Side-chain changes in a nanobody directed at a BON domain-containing protein

The starting design is a 122-residue nanobody (VHH) that lies against a helix and neighbouring loops of a BON domain-containing protein from a Planctomycetales bacterium. All structures and binding effects described here, however plausible, are computed and not measured.

Target sequence: MALSTDLKNASHPGQTSSTVDDIEREVEKRLHFSQHAGLRHITYRIDGGTVVLHGRVPSYYLKQLAQVKVTCVPGVECVENRIEVAVN

Starting design: EVQLQASGGGFVQPGGSLRLSCAASGSISSIYVMGWFRQAPGKEREFVSAIRVIGSTISYYADSVKGRFTISRDNSKNTVYLQMNSLRAEDTATYYCAPFFGDGSDLDYDYWGQGTQVTVSS

Structure prediction before any mutation:
């Protein structure tokens, strides 16, 4: 069954940006503006409510911290943490 | 301001179980995720588990504890629990709970407090 898009549902009557734009802004803030310099170069892709994290960090602690910080962003339903740890 | 109190540690034999509690008070509506971390003397701080406490529930586990530890929340008590089963000597550490706030703008406050000691030894 083709669900014809109801454009009124698709464009939230918003004084706000789209939900994806809001998620991206908050993810960027939590990674780029972090006091942890190791998080500033993490890259990400957002697919619906899923955020996929890529990059390299110097510790397992920072890998997990990035995941938790992104999980705080409203609208995120799943985080796929593909960050590599460059110990040694 | 937010205050977290970790408790429930103790001495246990290998294979045993403990349940840790992290009770939150103060401005708790600002907390979106609560996490458990641990640190043994001379070792790096290690992520253990985290749970999102606002909105849909999302839980994470370090690979080293997955299948043995379960994180859960009791909303009526503003408390997060860590059920630790099948404990091993390598789980010996001070366990800390920490908040992560929804707005993110003043992150990295260290609310870890004193933590609670878990000792697994025969």
């Amino acid at each position: 069954m083709a669900l014809s898009t109801d454009l009124k549902n698709a464009s939230h009557p918003g004084q706000t940006s789209s939900t994806v734009d809001d998620i991206e802004r908050e993810v960027e803030k939590r990674l780029h503006f972090s006091q942890h310099a190791g998080l500033r170069h993490i890259t990400y892709r957002i697919d619906g409510g899923t955020v996929v994290l890529h990059g390299r960090v110097p510790s397992y602690y920072l890998k997990q911290l990035a995941q938790v910080k992104v999980t705080c962003v409203p609208g995120v339903e799943c985080v796929e943490n593909r960050i590599e740890v460059a110990v040694n | 301001e937010v205050q977290l109190q970790a408790s429930g540690g103790g001495f246990v034999q290998p294979g045993g179980s403990l349940r840790l509690s992290c009770a939150a008070s103060g401005s708790i509506s600002s907390i979106y995720v609560m996490g458990w971390f641990r640190q043994a003397p001379g070792k790096e701080r290690e992520f253990v588990s985290a749970i999102r406490v606002i909105g849909s529930t999302i839980s994470y586990y370090a690979d080293s504890v997955k299948g043995r530890f379960t994180i859960s929340r009791d909303n009526s008590k503003n408390t997060v629990y860590l059920q630790m089963n099948s404990l091993r000597a390598e789980d010996t550490a001070t366990y800390y709970c920490a908040p992560f706030f929804g707005d993110g703008s003043d992150l990295d406050y260290d609310y870890w407090g004193q933590g609670t000691q878990v000792t697994v030894s025969s």

Numbering is sequential along each chain and follows no antibody scheme. Binder framework residues F37, R45, F47 and Y60 rest on target Y61, Q64, Q67, V68 and T71. In CDR1, Y32 and V33 cover target C72. CDR2 gathers around target E77 through R52, S56 and I58, while in CDR3 F100 lies on target L65 and V68 and G102 reaches target R30. Each trial changes the binder of the parent, meaning the best design so far.

Trial 1 makes T57G+F100I+G102Q. T57 has no steady contact, F100 packs on target L65 and V68, and the G102 backbone hydrogen-bonds to target R30. The combination is predicted to destabilize the complex greatly. No reliable pose emerges, and the loss cannot be assigned to any one change.

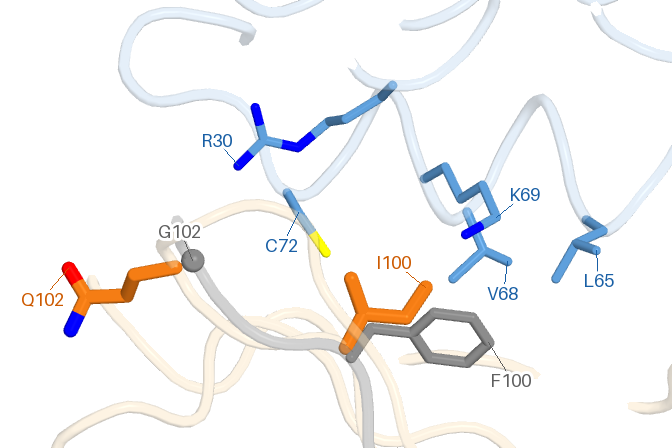
F100I and G102Q laid onto the parent's pose near target R30, L65 and V68, with old side chains gray, new ones orange and target residues blue. Here and below, any dashes link polar atoms that lie close in one sampled model; some don't hold up in repeat predictions, and the text doesn't count them.

Trial 2 tests R52K+G104N. R52 packs on target T71, hydrogen-bonds to the V76 backbone and forms a salt bridge with E77; G104 grazes target R30. The predicted effect is negative, and the binder's placement is uncertain. Lysine keeps the charge but may not bridge two partners as arginine can, although G104N could also be responsible.

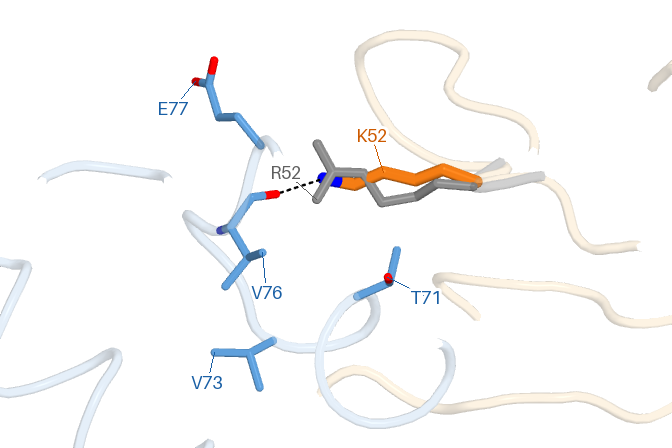
R52K beside target T71, V76 and E77.

Trial 3, R52F+I58K, replaces the same arginine along with I58, which rests on target E77. This variant is inferior by the score and has no dependable pose. Phenylalanine cannot form the arginine's polar bonds, and a lysine near E77 apparently does not compensate.

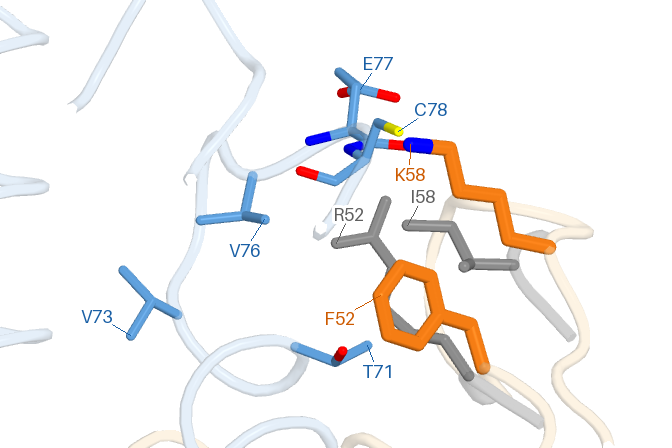
R52F and I58K laid onto the parent's pose near target T71, V76 and E77.

In trial 4, R52P alone removes the side chain that links target T71, V76 and E77. The predicted effect is strongly negative, with no trustworthy pose. This parent seems to rely on the arginine's bonds, which proline cannot supply.

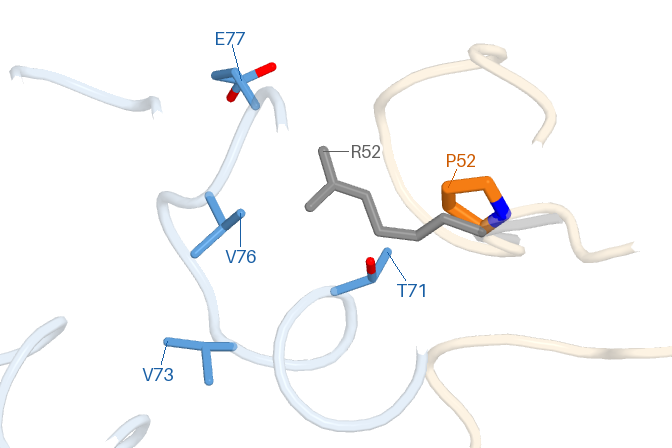
R52P laid onto the parent's pose beside target T71, V76 and E77.

Trial 5 combines G102Q+D103Q. G102 has its backbone bond to target R30, and D103 brushes target K29 and R30. The pair is predicted to destabilize the complex. Q102 only skims target R30 and P74, and Q103 has no steady partner. Losing both the hydrogen bond and an acidic group near two basic residues may explain this.

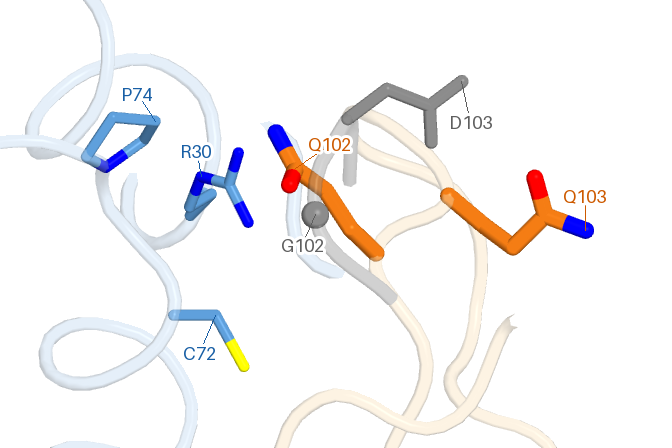
G102Q and D103Q near target R30, C72 and P74.

Trial 6 makes R52P+G102Q+D106L, replacing the arginine bound to target V76 and E77, the glycine bonded to target R30, and an aspartate with no steady contact. The result is superior by the score and becomes the parent. The pose shifts: P52 packs on target C72, the Q102 backbone bonds to target K29, and L106 lightly touches target Y61. Binder Y32 gains packing on target R30 and a bond to the C72 backbone, and F47 reaches target Y61, while V33 leaves target V68 and T71 and I58 leaves E77. Since R52P alone was unfavorable, the gain probably depends on the combination and its new pose.

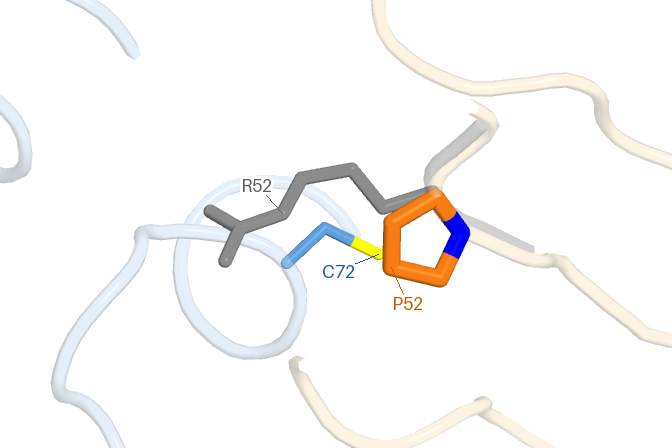
R52P beside target C72, with the old binder laid onto the new pose.

Trial 7 applies V33M+I58K+Q102G. V33 packs on target C72, I58 now lies on target T71, and the Q102 backbone bonds to target K29. The predicted effect is large and negative, and no pose is well defined. Methionine may crowd C72 and lysine may suit a packing position poorly, but the three changes are not separated.

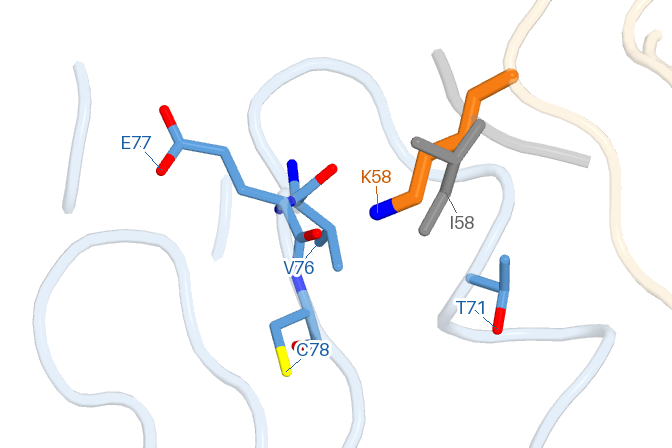
I58K laid onto the parent's pose near target T71, V76 and E77.

Trial 8 introduces T57M+F100M, where T57 rests on target P74 and F100 on target L65, V68 and K69. The variant is far inferior by the score and lacks a reliable pose. Both new side chains are long and flexible, so either might fit less snugly despite being nonpolar.

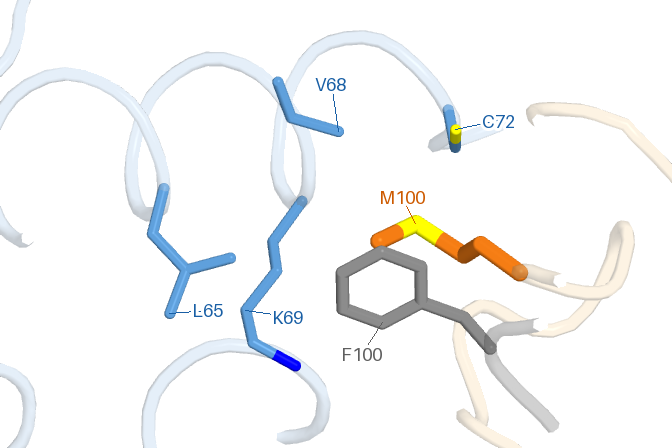
F100M beside target L65, V68, K69 and C72.

In trial 9, S59D+D103T alters two residues that make only glancing contact, with target T71 and K29 respectively. These changes are predicted to destabilize the complex markedly, leaving the pose uncertain. Such light contacts do not explain the size of the loss, though moving a negative charge away from K29 may contribute.

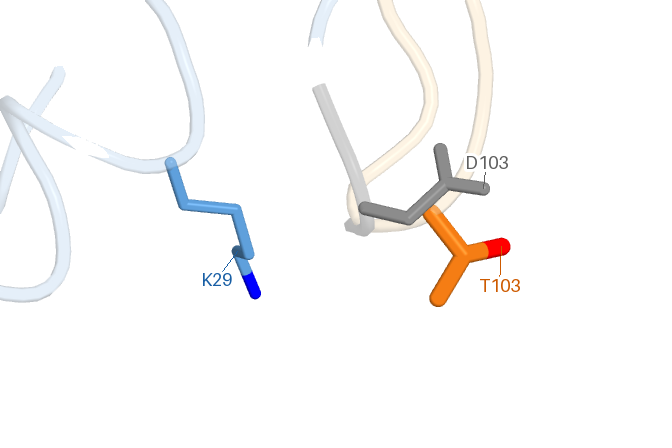
D103T beside target K29.

Trial 10 makes G55S+I58L. G55 has no steady partner, and I58 packs on target T71. The predicted effect is positive, and both changes are carried forward. S55 grazes target P74, L58 packs on target E77 as well as T71, and the L106 backbone gains a bond to target Q35. Leucine branches farther from the backbone, which may help it span both residues, though S55 may share the credit.

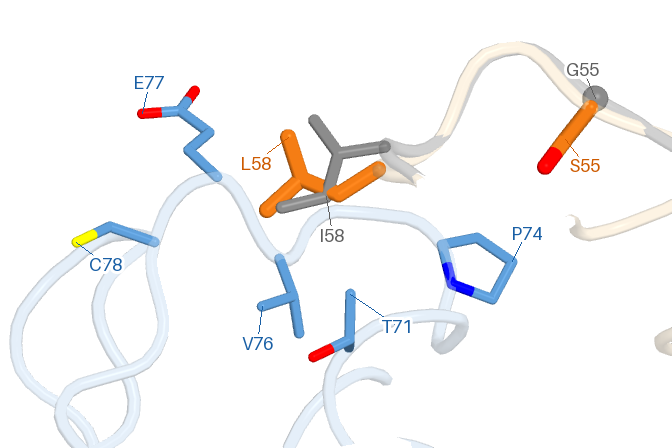
I58L and G55S near target T71, P74 and E77.

Trial 11 tests P52R+F101S+L106D. P52 lies on target C72, F101 brushes target R30, and L106 has its backbone bond to target Q35. By the score, this design is much inferior. The pose moves, with R52 again bonded to the target V76 backbone but lacking its salt bridge. S101 skims target R30 and C72, and D106 makes no steady contact. Binder Y32 loses target R30, and F47 loses its packing on target Y61 and its bond to Q64, which probably outweighs the recovered bond.

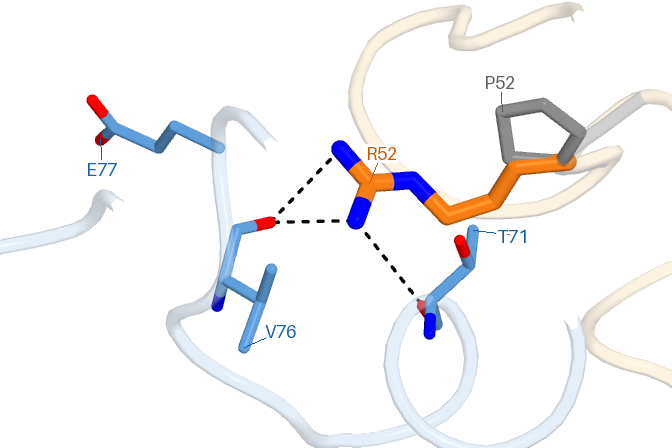
P52R near target T71, V76 and E77, with the old binder laid onto the new pose.

Trial 12, L58F+S59A, changes the leucine lying on target T71 and E77 and the serine that grazes T71. It is predicted to destabilize the complex severely, and no dependable pose is found. The ring may be too bulky here, or the serine hydroxyl may matter.

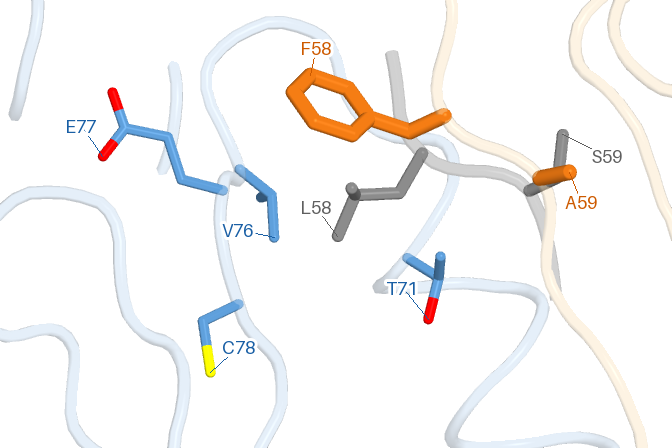
L58F and S59A laid onto the parent's pose near target T71, V76 and E77.

Trial 13 makes L58F by itself, again replacing the contact with target T71 and E77. The predicted effect is strongly negative. F58 keeps only T71, while binder P52 loses target C72 and Q102 loses its bond to target K29. The ring is thus enough for a large loss without S59A, perhaps because it pushes the binder out of position.

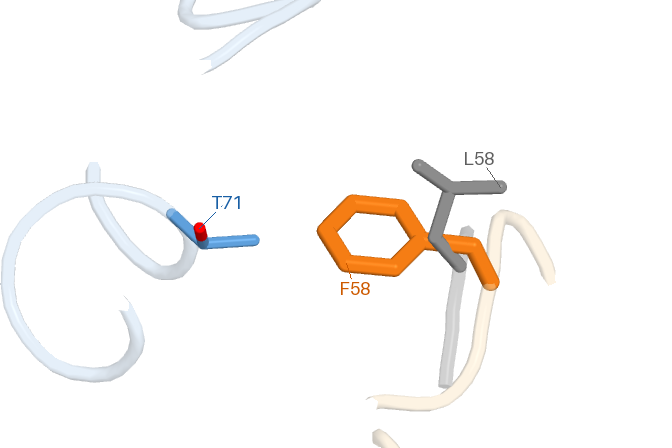
L58F beside target T71, with the old binder laid onto the new pose.

Trial 14 pairs S56G+F100I. S56 has no steady contact in this parent, and F100 packs on target L65, V68 and K69. The pair is predicted to stabilize the complex and is retained. G56 brushes target C72 and P74, and I100 only lightly touches the ring's former partners. Binder Y32 gains hydrogen bonds to the backbone of target K69 and V73, while the bonds from Q102 to target K29 and from L106 to target Q35 disappear. The two smaller residues may let Y32 settle closer.

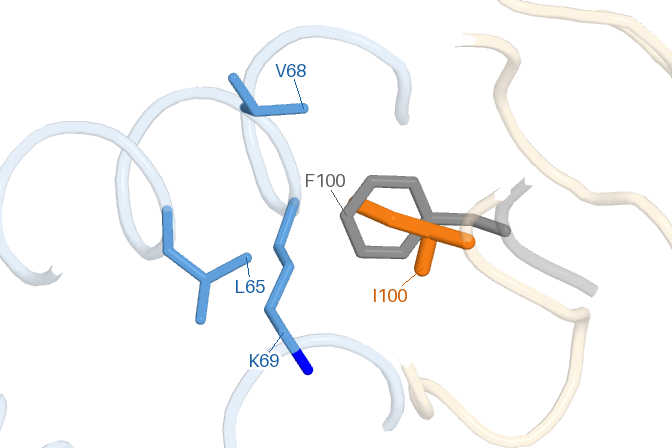
F100I beside target L65, V68 and K69.

Trial 15 makes the single change T57G, at a threonine that now has no steady contact. The variant is superior by the score and becomes the parent. G57 skims target T71 through P74. Backbone-to-backbone bonds form between binder L58 and target T71 and between binder D103 and target S34, and Y32 packs on target K69; L58 stops packing on T71, and Y60 on target Q64. Glycine probably gives CDR2 the room and flexibility to approach the target backbone. T57G and F100I both appeared in trial 1, so their value seems to depend on context.

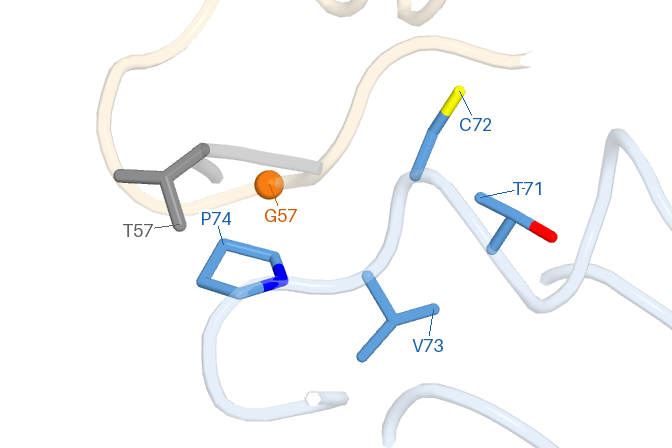
T57G near target T71, C72, V73 and P74.

Trial 16 tests P52F+D103N. P52 packs on target C72, while D103 packs on target F33 and shares a backbone bond with S34. The predicted effect is sharply negative, with no reliable pose. A ring may not fit the proline's space, and asparagine removes a charge near target K29; either could be responsible.

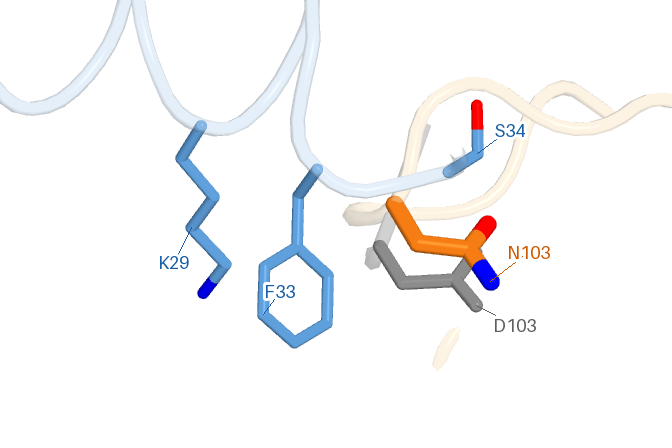
D103N laid onto the parent's pose near target K29, F33 and S34.

In trial 17, I51L+I100Q replaces two isoleucines with light contacts, I51 to target C72 and I100 to target L65, V68 and K69. The design is far inferior by the score. L51 has no steady partner, and Q100 grazes target R30 and K69. Binder Y60 gains packing on target T71, but Y32 loses its packing on target K69 and C72 and its bond to the K69 backbone. A polar residue at 100 may disturb the tyrosine's seat.

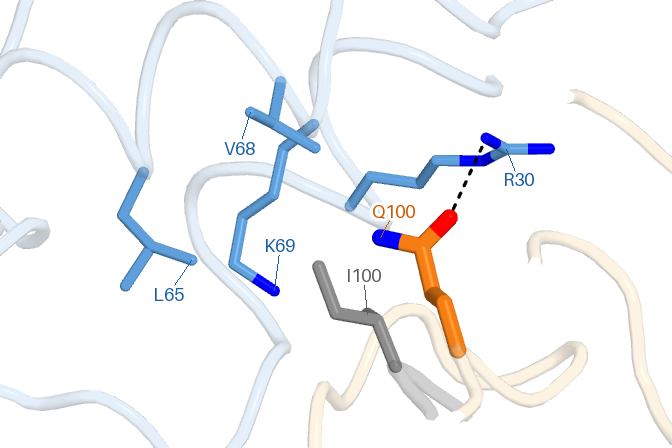
I100Q near target R30, L65, V68 and K69.

Trial 18 combines I100N+D103L, changing the isoleucine near target L65, V68 and K69 and the aspartate held against target F33 and S34. This is predicted to destabilize the complex greatly. N100 has no steady contact, and the L103 backbone bonds to target Y61 instead. Binder F101 gains target V68 and K69, and L58 regains T71, but Y32 loses the same contacts as in trial 17. CDR3 appears to rearrange at the tyrosine's expense.

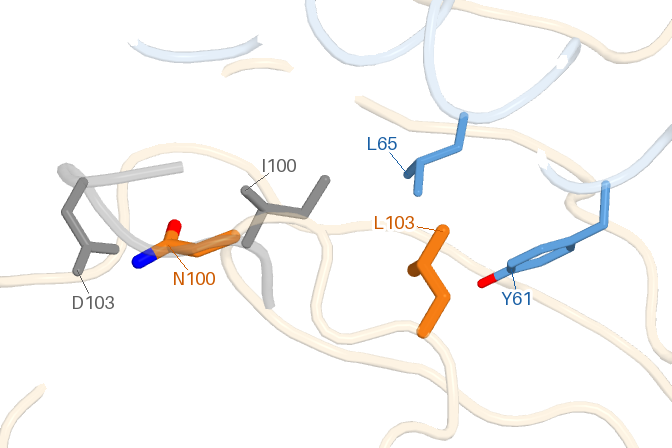
D103L and I100N near target Y61 and L65, with the old binder laid onto the new pose.

Trial 19 makes I100S alone, removing the light contact with target L65, V68 and K69. The predicted effect is large and negative. S100 merely brushes target R30. New contacts join binder G56, L58 and F101 to target G75, V76 and R30 respectively, yet Y32 again loses its hold on target K69 and C72. All three polar replacements at 100 share this loss, suggesting that a nonpolar side chain there helps position Y32.

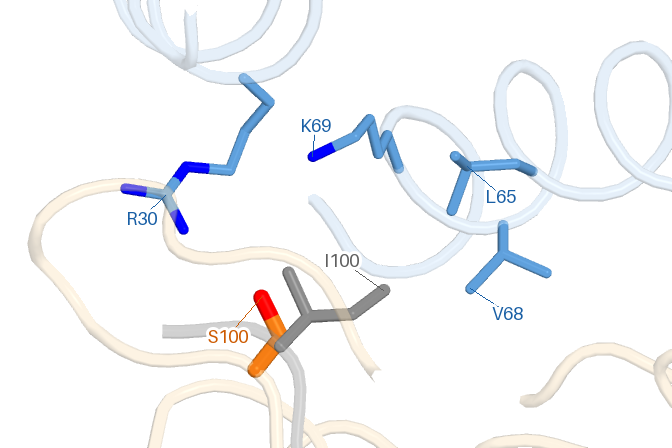
I100S near target R30, L65, V68 and K69.

The best design overall comes from trial 15 and carries R52P+G55S+S56G+T57G+I58L+F100I+G102Q+D106L. It is far superior to the starting design by the score, and its interface is predicted with confidence.

Final design: EVQLQASGGGFVQPGGSLRLSCAASGSISSIYVMGWFRQAPGKEREFVSAIPVISGGLSYYADSVKGRFTISRDNSKNTVYLQMNSLRAEDTATYYCAPIFQDGSLLDYDYWGQGTQVTVSS

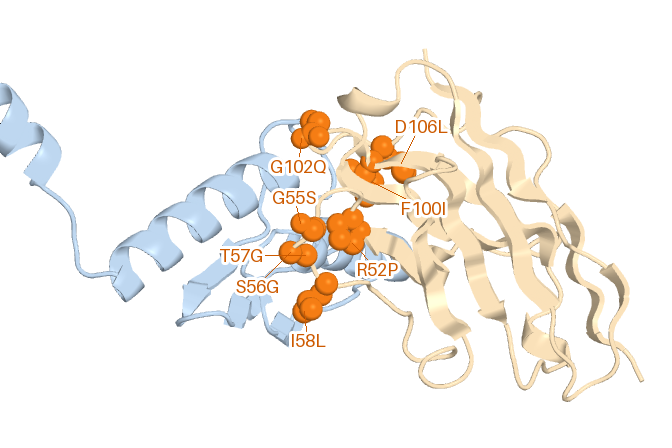
The final complex, with the target pale blue, the binder pale orange and the side chains that differ from the start as orange spheres.

Against this target, the predictions favor a largely nonpolar surface laid along the helix from Y61 to C72. Binder F37, R45 and F47 cover target Y61, while F47, A50 and Y60 meet target V68. Binder Y32, V33 and P52 surround target C72, with Y32 also packing on target R30 and K69 and bonding to the backbone of K69 and V73. These roles suggest keeping the tyrosine and the aromatic framework residues, although none was varied.

In CDR2, the predictions favor glycine at 56 and 57, leucine at 58 for target T71 and E77, and proline at 52, which succeeded only together with Q102 and L106. In CDR3, they favor nonpolar isoleucine at 100, glutamine at 102 bonded to target R30, and aspartate at 103 beside target F33 and S34, with the G104 backbone bonded to target K69. The clearest things to avoid are phenylalanine at 58 and a polar residue at 100. Lysine at 58, phenylalanine at 52 and every replacement of D103 also fared poorly, but always alongside other changes.